The target is the peptide methionine sulfoxide reductase MsrB: MSSDDLKRRLDPIQYAVTQEAATEPPFSGRYWNHVEPGKYRCVCCGVTLFDSSAKFDAGCGWPSYWEPVDAFCVERRTDTSHGMVRVEVRCHQCLAHLGHVFDDGPLPTGERYCINSAALDFNPDPS

Our starting binder is an antibody Fv: VH: QVQLVQSGAEVKKPGASVKVSCKGSGYTSTLALIHWVRQAPGQRLEWIGEILIIIAQPYYNQKFKGRVTLTVDISASTAYMELSSLRSEDTAVYYCARIEWLDPGDGLEEVWGQGTLVTVSS VL: DVVMTQSPLSLPVTPGEPASISCRSSQSLGDSGGGALLNWYLQKPGQSPQLLIYGVSNRYSGVPDRFSGSGSGTDFTLKISRVEAEDVGVYYCMQYTKGSATFGQGTKVEIK

Predicted complex (target, then binder):
Amino acid sequence: MSSDDLKRRLDPIQYAVTQEAATEPPFSGRYWNHVEPGKYRCVCCGVTLFDSSAKFDAGCGWPSYWEPVDAFCVERRTDTSHGMVRVEVRCHQCLAHLGHVFDDGPLPTGERYCINSAALDFNPDPS
Amino acid sequence: QVQLVQSGAEVKKPGASVKVSCKGSGYTSTLALIHWVRQAPGQRLEWIGEILIIIAQPYYNQKFKGRVTLTVDISASTAYMELSSLRSEDTAVYYCARIEWLDPGDGLEEVWGQGTLVTVSS
Amino acid sequence: DVVMTQSPLSLPVTPGEPASISCRSSQSLGDSGGGALLNWYLQKPGQSPQLLIYGVSNRYSGVPDRFSGSGSGTDFTLKISRVEAEDVGVYYCMQYTKGSATFGQGTKVEIK
């Protein structure tokens, strides 16, 4: 998918988040307080990344998950930008920036995937 | 280093308008908020409004709705606050602040401009 | 509108002693999912405000660890474990929700 194709498909916030690794303001996205059962897909390529069953309220204004649907659907890489050492999370399929993962999350994993709503497209589970 | 430089002090008569500029440099993203805050002499800080730079979406304190307009010129890296129908009570130092979020638990970047004194007197 | 009320409004301190500033909101800011943030700022004489604490308890980059924030619901506290001469100025709490923010009245901290 070319950069020009993504600019045509994505709104400016989605593009800045997924392609420029920006972070949406807290409480501004569609999914920080979203509780409906379903799947969260990569907005760029459509692969399923997270399931609502792993979503939790981290209290910080972004959607948070304690695990992806599959360890191989995301890529982790060390991020030393801004004078910090963090672990960036990207879509494995298309390398869209999603957010970061931290070790302060709940059981069972102890991990918190802090994800931008703008990187995700929600599909509800069938009734 | 992210910096915000505001336009210089202004003296206005009641009923006029003022437009304060806030020019940024050294930042990496337009996915940030610009807040506008004022402080009248001896008074608390007062929030005027905010604008999300990338889509130029403003939100206003209802106290100022109808008199304030927030805009951005992305190509010039400059935000503007225009306040109309000035009254002596609008005499204050006006600040801009840029907030860019990095993620929960990672913190944020927040930078304030130096302030712009606006004096409204007859 | 959310009203933020600080106490005390004036706080004379002795260097080396602890200090504590209270901030109360007229509406619950919620625990972790209320859609609001609580920040603390210091405005030193003649300067722009500077962020100390964001999201109740997170220390901003470069802020000394003698500053800490805590609280939930309607009651929030900024503590300075050992006041230094450079800590003088006016401290403000601020609540933020998307598209709305409110400052407290300020607490003037000065050396007695």

Let's begin with the site. On one side, a target helix bearing Pro12 and Ile13 leads into a loop running from Ala22 to Ser28. Nearby lie Trp62 and Cys114, then His82, Met84, Arg86 and His100.

Antibody residues are always labelled heavy or light, numbered sequentially along each chain; unlabelled residues are the target's. Every structure and outcome here is computed, with nothing measured at the bench. We compare each mutant with the reference, the best design so far.

## Mutant 1

We begin with heavy I55F + heavy D103L + light S32L. Heavy Ile55 rests on Pro12 and Ile13, heavy Asp103 forms a salt bridge with Arg86 and a hydrogen bond with His100, and light Ser32 bonds backbone to backbone with Gly59.

Against the target, this mutant is predicted to perform far worse than the reference. The phenylalanine keeps both helix contacts, but heavy Leu103 merely leans on Arg86 and His100, and light Leu32 has no steady partner. Losing those polar links is the likely cost.

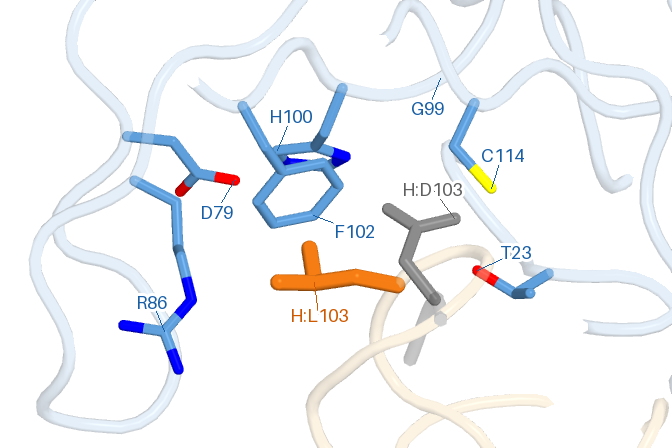
Heavy D103L near Arg86 and His100, with the old side chain gray, the new one orange and target residues blue. Dashes in these pictures mark polar contacts in a single prediction; only those that persist from model to model count as bonds in the text.

## Mutant 2

Now take heavy S29K + light S32M + light G35I. Heavy Ser29 grazes Ala22, light Ser32 bonds to Gly59, and light Gly35 brushes Phe27 and Trp32.

With these mutations, predicted binding suffers. The lysine gains a salt bridge to Glu20 and the isoleucine meets Gly59 and Cys60, but the methionine only skims Trp32. Perhaps the additions cannot repay the lost backbone bond.

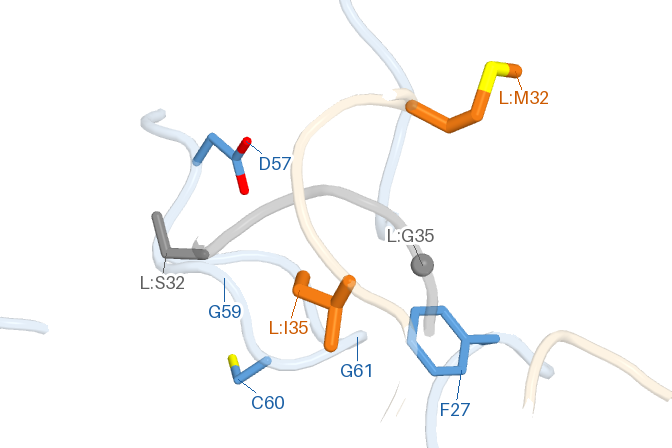
Light G35I + light S32M near Gly59 and Cys60, with the old binder overlaid on the new pose.

## Mutant 3

Consider heavy D106G + light K98F. Heavy Asp106 lies against Phe102, and light Lys98 against Ser28.

The modelled effect on target engagement is an improvement, and this becomes our reference. Light Phe98 spreads across Pro25, Phe27 and Ser28, heavy Gly106 just reaches Trp62, and heavy Pro104 picks up Ile115. Either covering a nonpolar patch or withdrawing a charge from an aromatic neighbour could explain the gain.

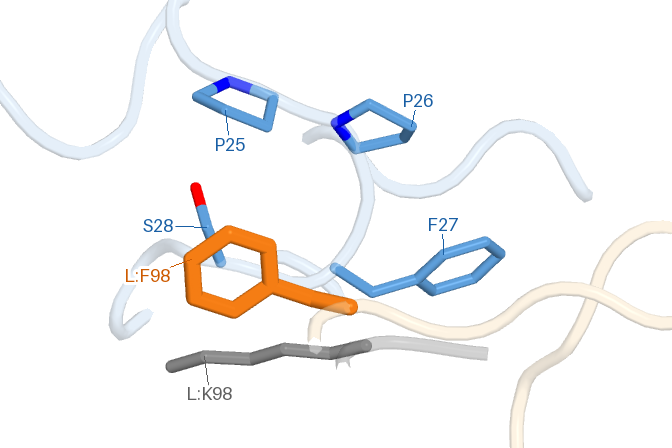
Light K98F beside Pro25, Phe27 and Ser28.

## Mutant 4

Next is heavy G106D + light L29F + light F98Q. Heavy Gly106 grazes Trp62, light Leu29 has no steady contact, and light Phe98 covers Pro25, Phe27 and Ser28.

These mutations may render the antibody less potent at binding, the prediction says. The aspartate returns to Phe102, the glutamine misses Pro25, and light Phe29 stays unengaged. Both earlier mutations are undone together, so we still cannot separate them.

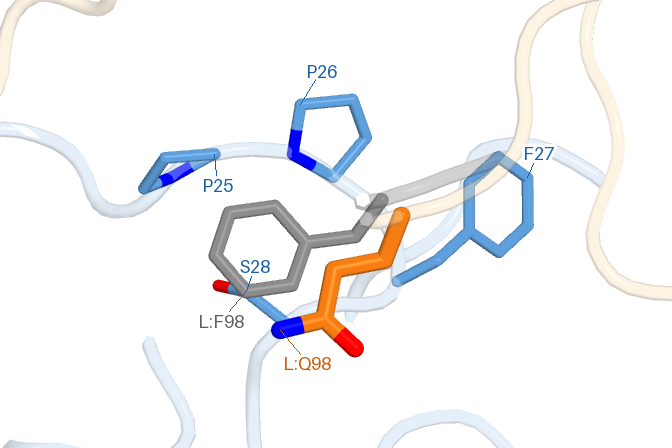
Light F98Q beside the target loop from Pro25 to Ser28.

## Mutant 5

Here we have heavy L52I + heavy D103T. Heavy Leu52 lightly touches Ile13 and Pro25, while heavy Asp103 pairs with Arg86 and contacts His100.

In this mutant, computed recognition of the target is poorer. The isoleucine makes no lasting contact. The threonine hydrogen-bonds to His100 and has a backbone bond with Thr23, but being neutral, it probably cannot substitute for the salt bridge.

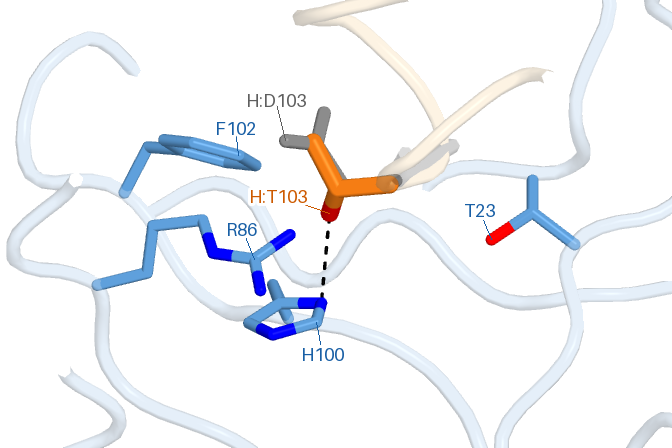
Heavy D103T among Thr23, Arg86 and His100.

## Mutant 6

Turn to heavy I54K + heavy W101I + heavy P104M. Heavy Ile54 touches Pro12. In CDR-H3, heavy Trp101 spans Thr23, Pro25, Pro26 and Trp62, and heavy Pro104 nestles among Thr23, Trp62, Gly99, Cys114 and Ile115.

Against the target, we expect this mutant to perform far worse. The lysine retains Pro12, but the isoleucine loses Pro25, the methionine trades Gly99 for Phe102 and Asn116, and heavy Asp103 leaves His100. Removing both a broad ring and a rigid proline plausibly spoils the loop's fit.

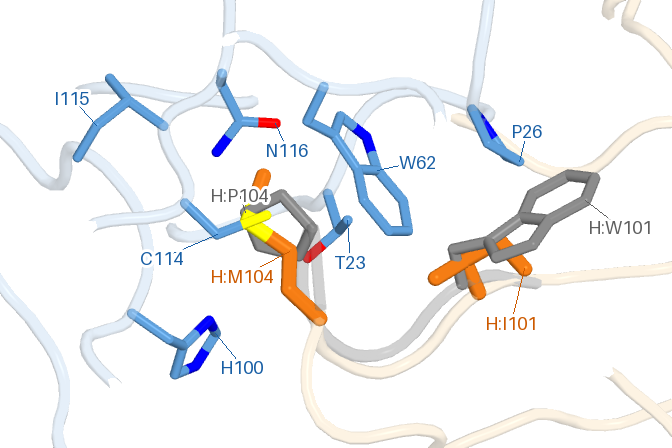
Heavy W101I + heavy P104M near Pro26, Trp62 and Cys114.

## Mutant 7

What about heavy L52W + heavy P104I + light A36F? Heavy Leu52 skims Ile13 and Pro25, heavy Pro104 sits against Trp62 and Cys114, and light Ala36 brushes Phe27.

For this combination, modelled binding suffers. The tryptophan settles on Ile13, Pro25 and Ser28, while the phenylalanine remains marginal. Heavy Ile104 loses Gly99, and heavy Asp103 again leaves His100, suggesting that replacing the proline disturbs its neighbour.

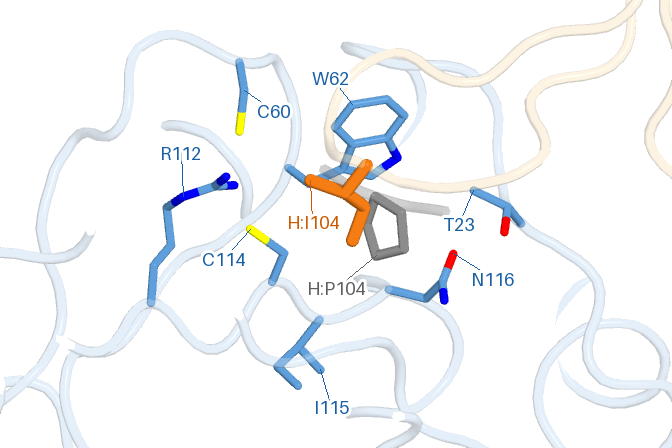
Heavy P104I near Trp62, Cys114 and Ile115.

## Mutant 8

We move to heavy I54Y + heavy P104V. The original isoleucine contacts Pro12, and the proline's partners include Thr23 and Ile115.

Predicted target engagement is reduced. The tyrosine keeps Pro12, although heavy Ile55 loses it. The valine gains His100 but gives up Thr23 and Ile115, heavy Leu102 loses its backbone bond with Arg86, and heavy Asp103 loses His100. The proline may be shaping this whole stretch.

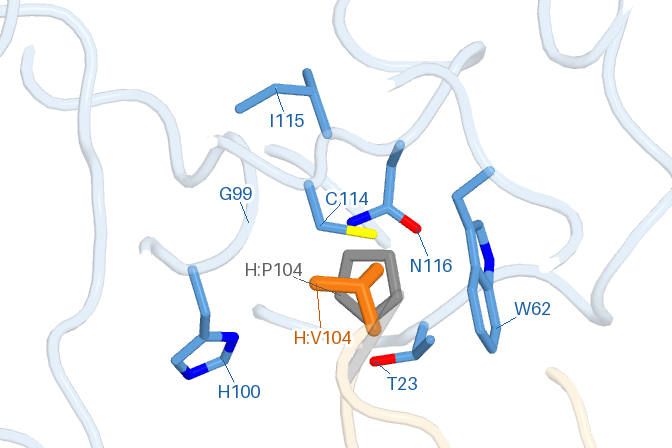
Heavy P104V among Thr23, Trp62, His100 and Cys114.

## Mutant 9

Now consider heavy E100V + heavy G107N + light D31S. None of the outgoing residues holds a steady target contact.

These mutations may make the antibody a more potent binder, by the computation, and we carry all three into the new reference. Heavy Asn107 meets Met84, light Ser31 hydrogen-bonds to Asp57, and heavy Val100 stays off the target. A hydroxyl should suit Asp57 better than another negative charge, though no single mutation can claim the gain.

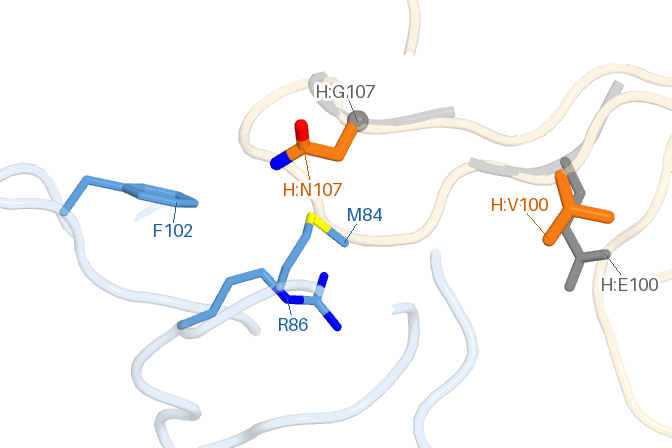
Heavy E100V + heavy G107N, shown with Met84, Arg86 and Phe102.

## Mutant 10

Take heavy L31V + heavy I54L + heavy W101K. Heavy Leu31 bridges Ile13 and Ala16 in the helix and Ala22 through Glu24 in the loop. Heavy Ile54 touches Pro12, and heavy Trp101 covers Thr23, Pro25, Pro26 and Trp62.

In this mutant, predicted recognition is far poorer. Although heavy Leu54 adds Ile13, the valine retains only Ala22, and the lysine loses Pro25. Valine seems too short, and lysine brings charge to a largely nonpolar surface.

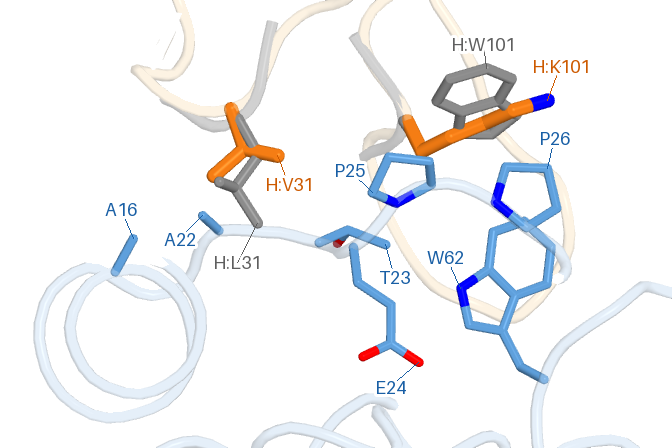
Heavy L31V + heavy W101K near Ala22, Pro25 and Trp62.

## Mutant 11

Next comes heavy L31I + light G35N + light F98G. Heavy Leu31 bridges helix and loop, light Gly35 grazes Phe27 and Trp32, and light Phe98 covers Pro25, Phe27 and Ser28.

Against the target, this mutant is predicted to perform on par with the reference, which we keep. The isoleucine preserves the bridge, the asparagine and glycine make only glancing contacts, and light Ser31 loses its Asp57 bond. New packing may compensate: heavy Leu52 on Pro25, heavy Ile55 on Ile13, and light Tyr96 on Phe27. In this setting, light Phe98 appears dispensable.

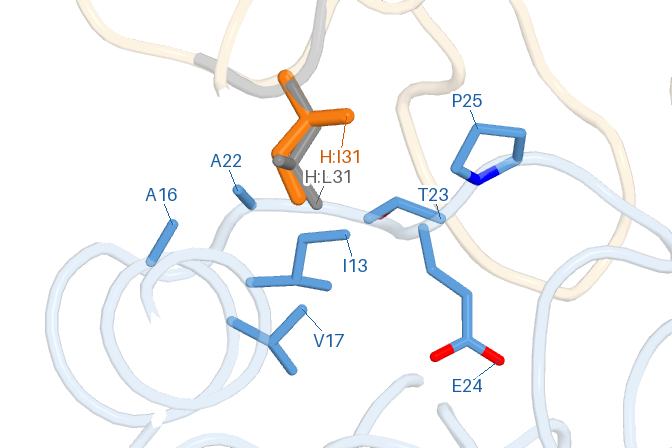
Heavy L31I among Ile13, Ala16, Ala22 and Pro25.

## Mutant 12

Here is heavy S29D + light S31P. Heavy Ser29 just reaches Glu20, and light Ser31 bonds to Asp57.

As for computed binding, it is essentially unaffected, and the reference stays. The aspartate still skims Glu20, while the proline only brushes Asp57. That hydrogen bond therefore seems to contribute little.

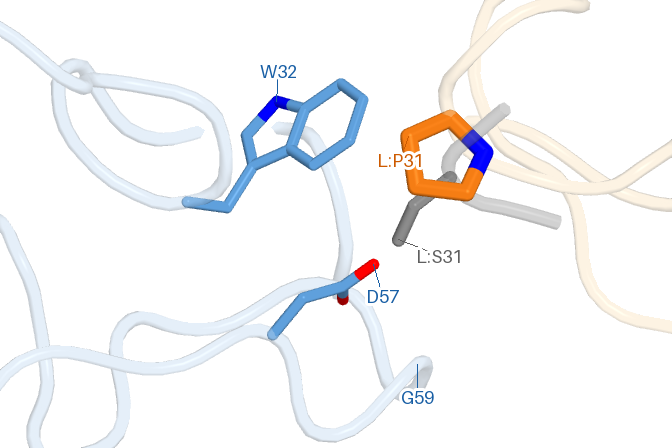
Light S31P near Trp32, Asp57 and Gly59.

## Mutant 13

Consider heavy L31I + heavy N107Q. The leucine lies between the target's helix and loop, and the asparagine rests on Met84.

Modelled target engagement is comparable, so the reference is unchanged. The isoleucine keeps every partner and adds Pro25, and the glutamine retains Met84. Both conservative replacements apparently do the same jobs.

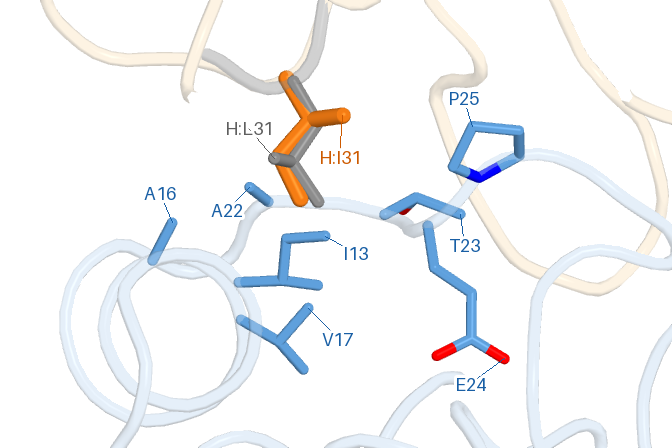
Heavy L31I beside Ile13, Ala16 and Ala22 through Pro25.

## Mutant 14

Turn to heavy L52G + heavy L102I + light L37N. Heavy Leu52 grazes Ile13 and Pro25, heavy Leu102 contacts His82 and Met84 with a backbone bond to Arg86, and light Leu37 covers Pro26 and Phe27.

These mutations may leave the antibody less potent at binding, according to the model. The isoleucine preserves its contacts, but the glycine has none, the asparagine loses Phe27, and heavy Leu31 loses Glu24. Thinner nonpolar cover is a plausible cause, even though heavy Ile55 gains Ile13.

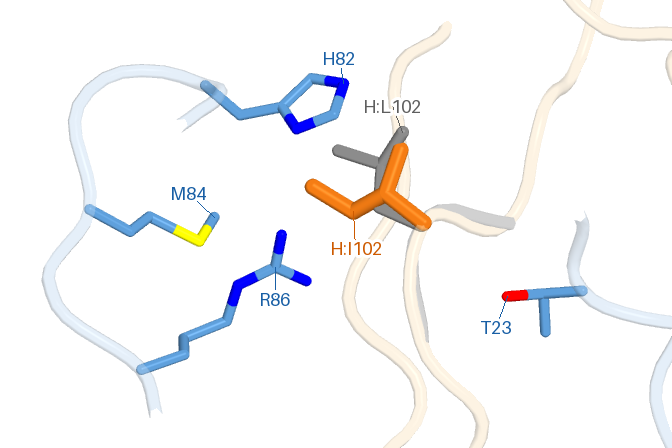
Heavy L102I beside His82, Met84 and Arg86.

## Mutant 15

Now take heavy I54L + heavy D103T + heavy P104L. Heavy Ile54 touches Pro12, heavy Asp103 engages Thr23, Arg86 and His100, and heavy Pro104 sits against Trp62 and Cys114.

In this mutant, expected recognition is poorer. Heavy Leu54 adds Ile13 and heavy Leu104 adds Asn116, but the threonine lacks the salt bridge and the Thr23 bond, and heavy Leu31 loses Ala16. Extra packing seems a poor exchange for charge pairing and loop rigidity.

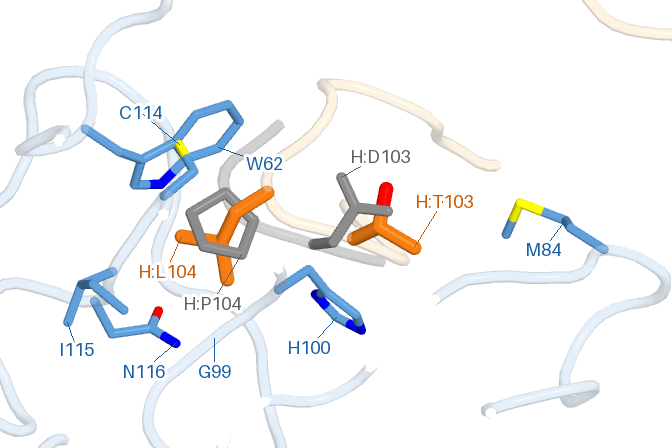
Heavy D103T + heavy P104L near Trp62, Met84, His100 and Asn116.

## What the target wants

The best design is mutant 9, predicted to bind far better than the start. It carries heavy E100V + D106G + G107N and light D31S + K98F.

Its sequence is: VH: QVQLVQSGAEVKKPGASVKVSCKGSGYTSTLALIHWVRQAPGQRLEWIGEILIIIAQPYYNQKFKGRVTLTVDISASTAYMELSSLRSEDTAVYYCARIVWLDPGGNLEEVWGQGTLVTVSS VL: DVVMTQSPLSLPVTPGEPASISCRSSQSLGSSGGGALLNWYLQKPGQSPQLLIYGVSNRYSGVPDRFSGSGSGTDFTLKISRVEAEDVGVYYCMQYTFGSATFGQGTKVEIK

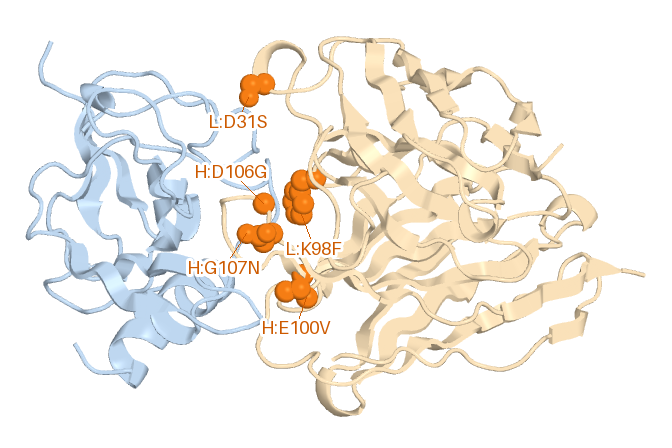
The final complex, with the target pale blue, the binder pale orange and side chains that differ from the start as orange spheres.

The predictions favor a CDR-H3 core with a broad aromatic at heavy 101 over Pro25, Pro26 and Trp62, an aspartate at heavy 103 facing Arg86, and a proline at heavy 104 against Trp62 and Cys114. Around it, they favor leucine or isoleucine at heavy 31, and keeping the nonpolar side chains at heavy 52, heavy 54, heavy 102 and light 37.

The edges look more forgiving. The better designs have glycine at heavy 106 and an amide at heavy 107, while light 31 accepts serine or proline, and light 98 can do without its ring in at least one combination.

The predictions disfavor aspartate at heavy 106, valine at heavy 31, and trading the core's ring, charge or rigidity for additional contacts. Because every mutant combines mutations, each of these preferences remains an inference.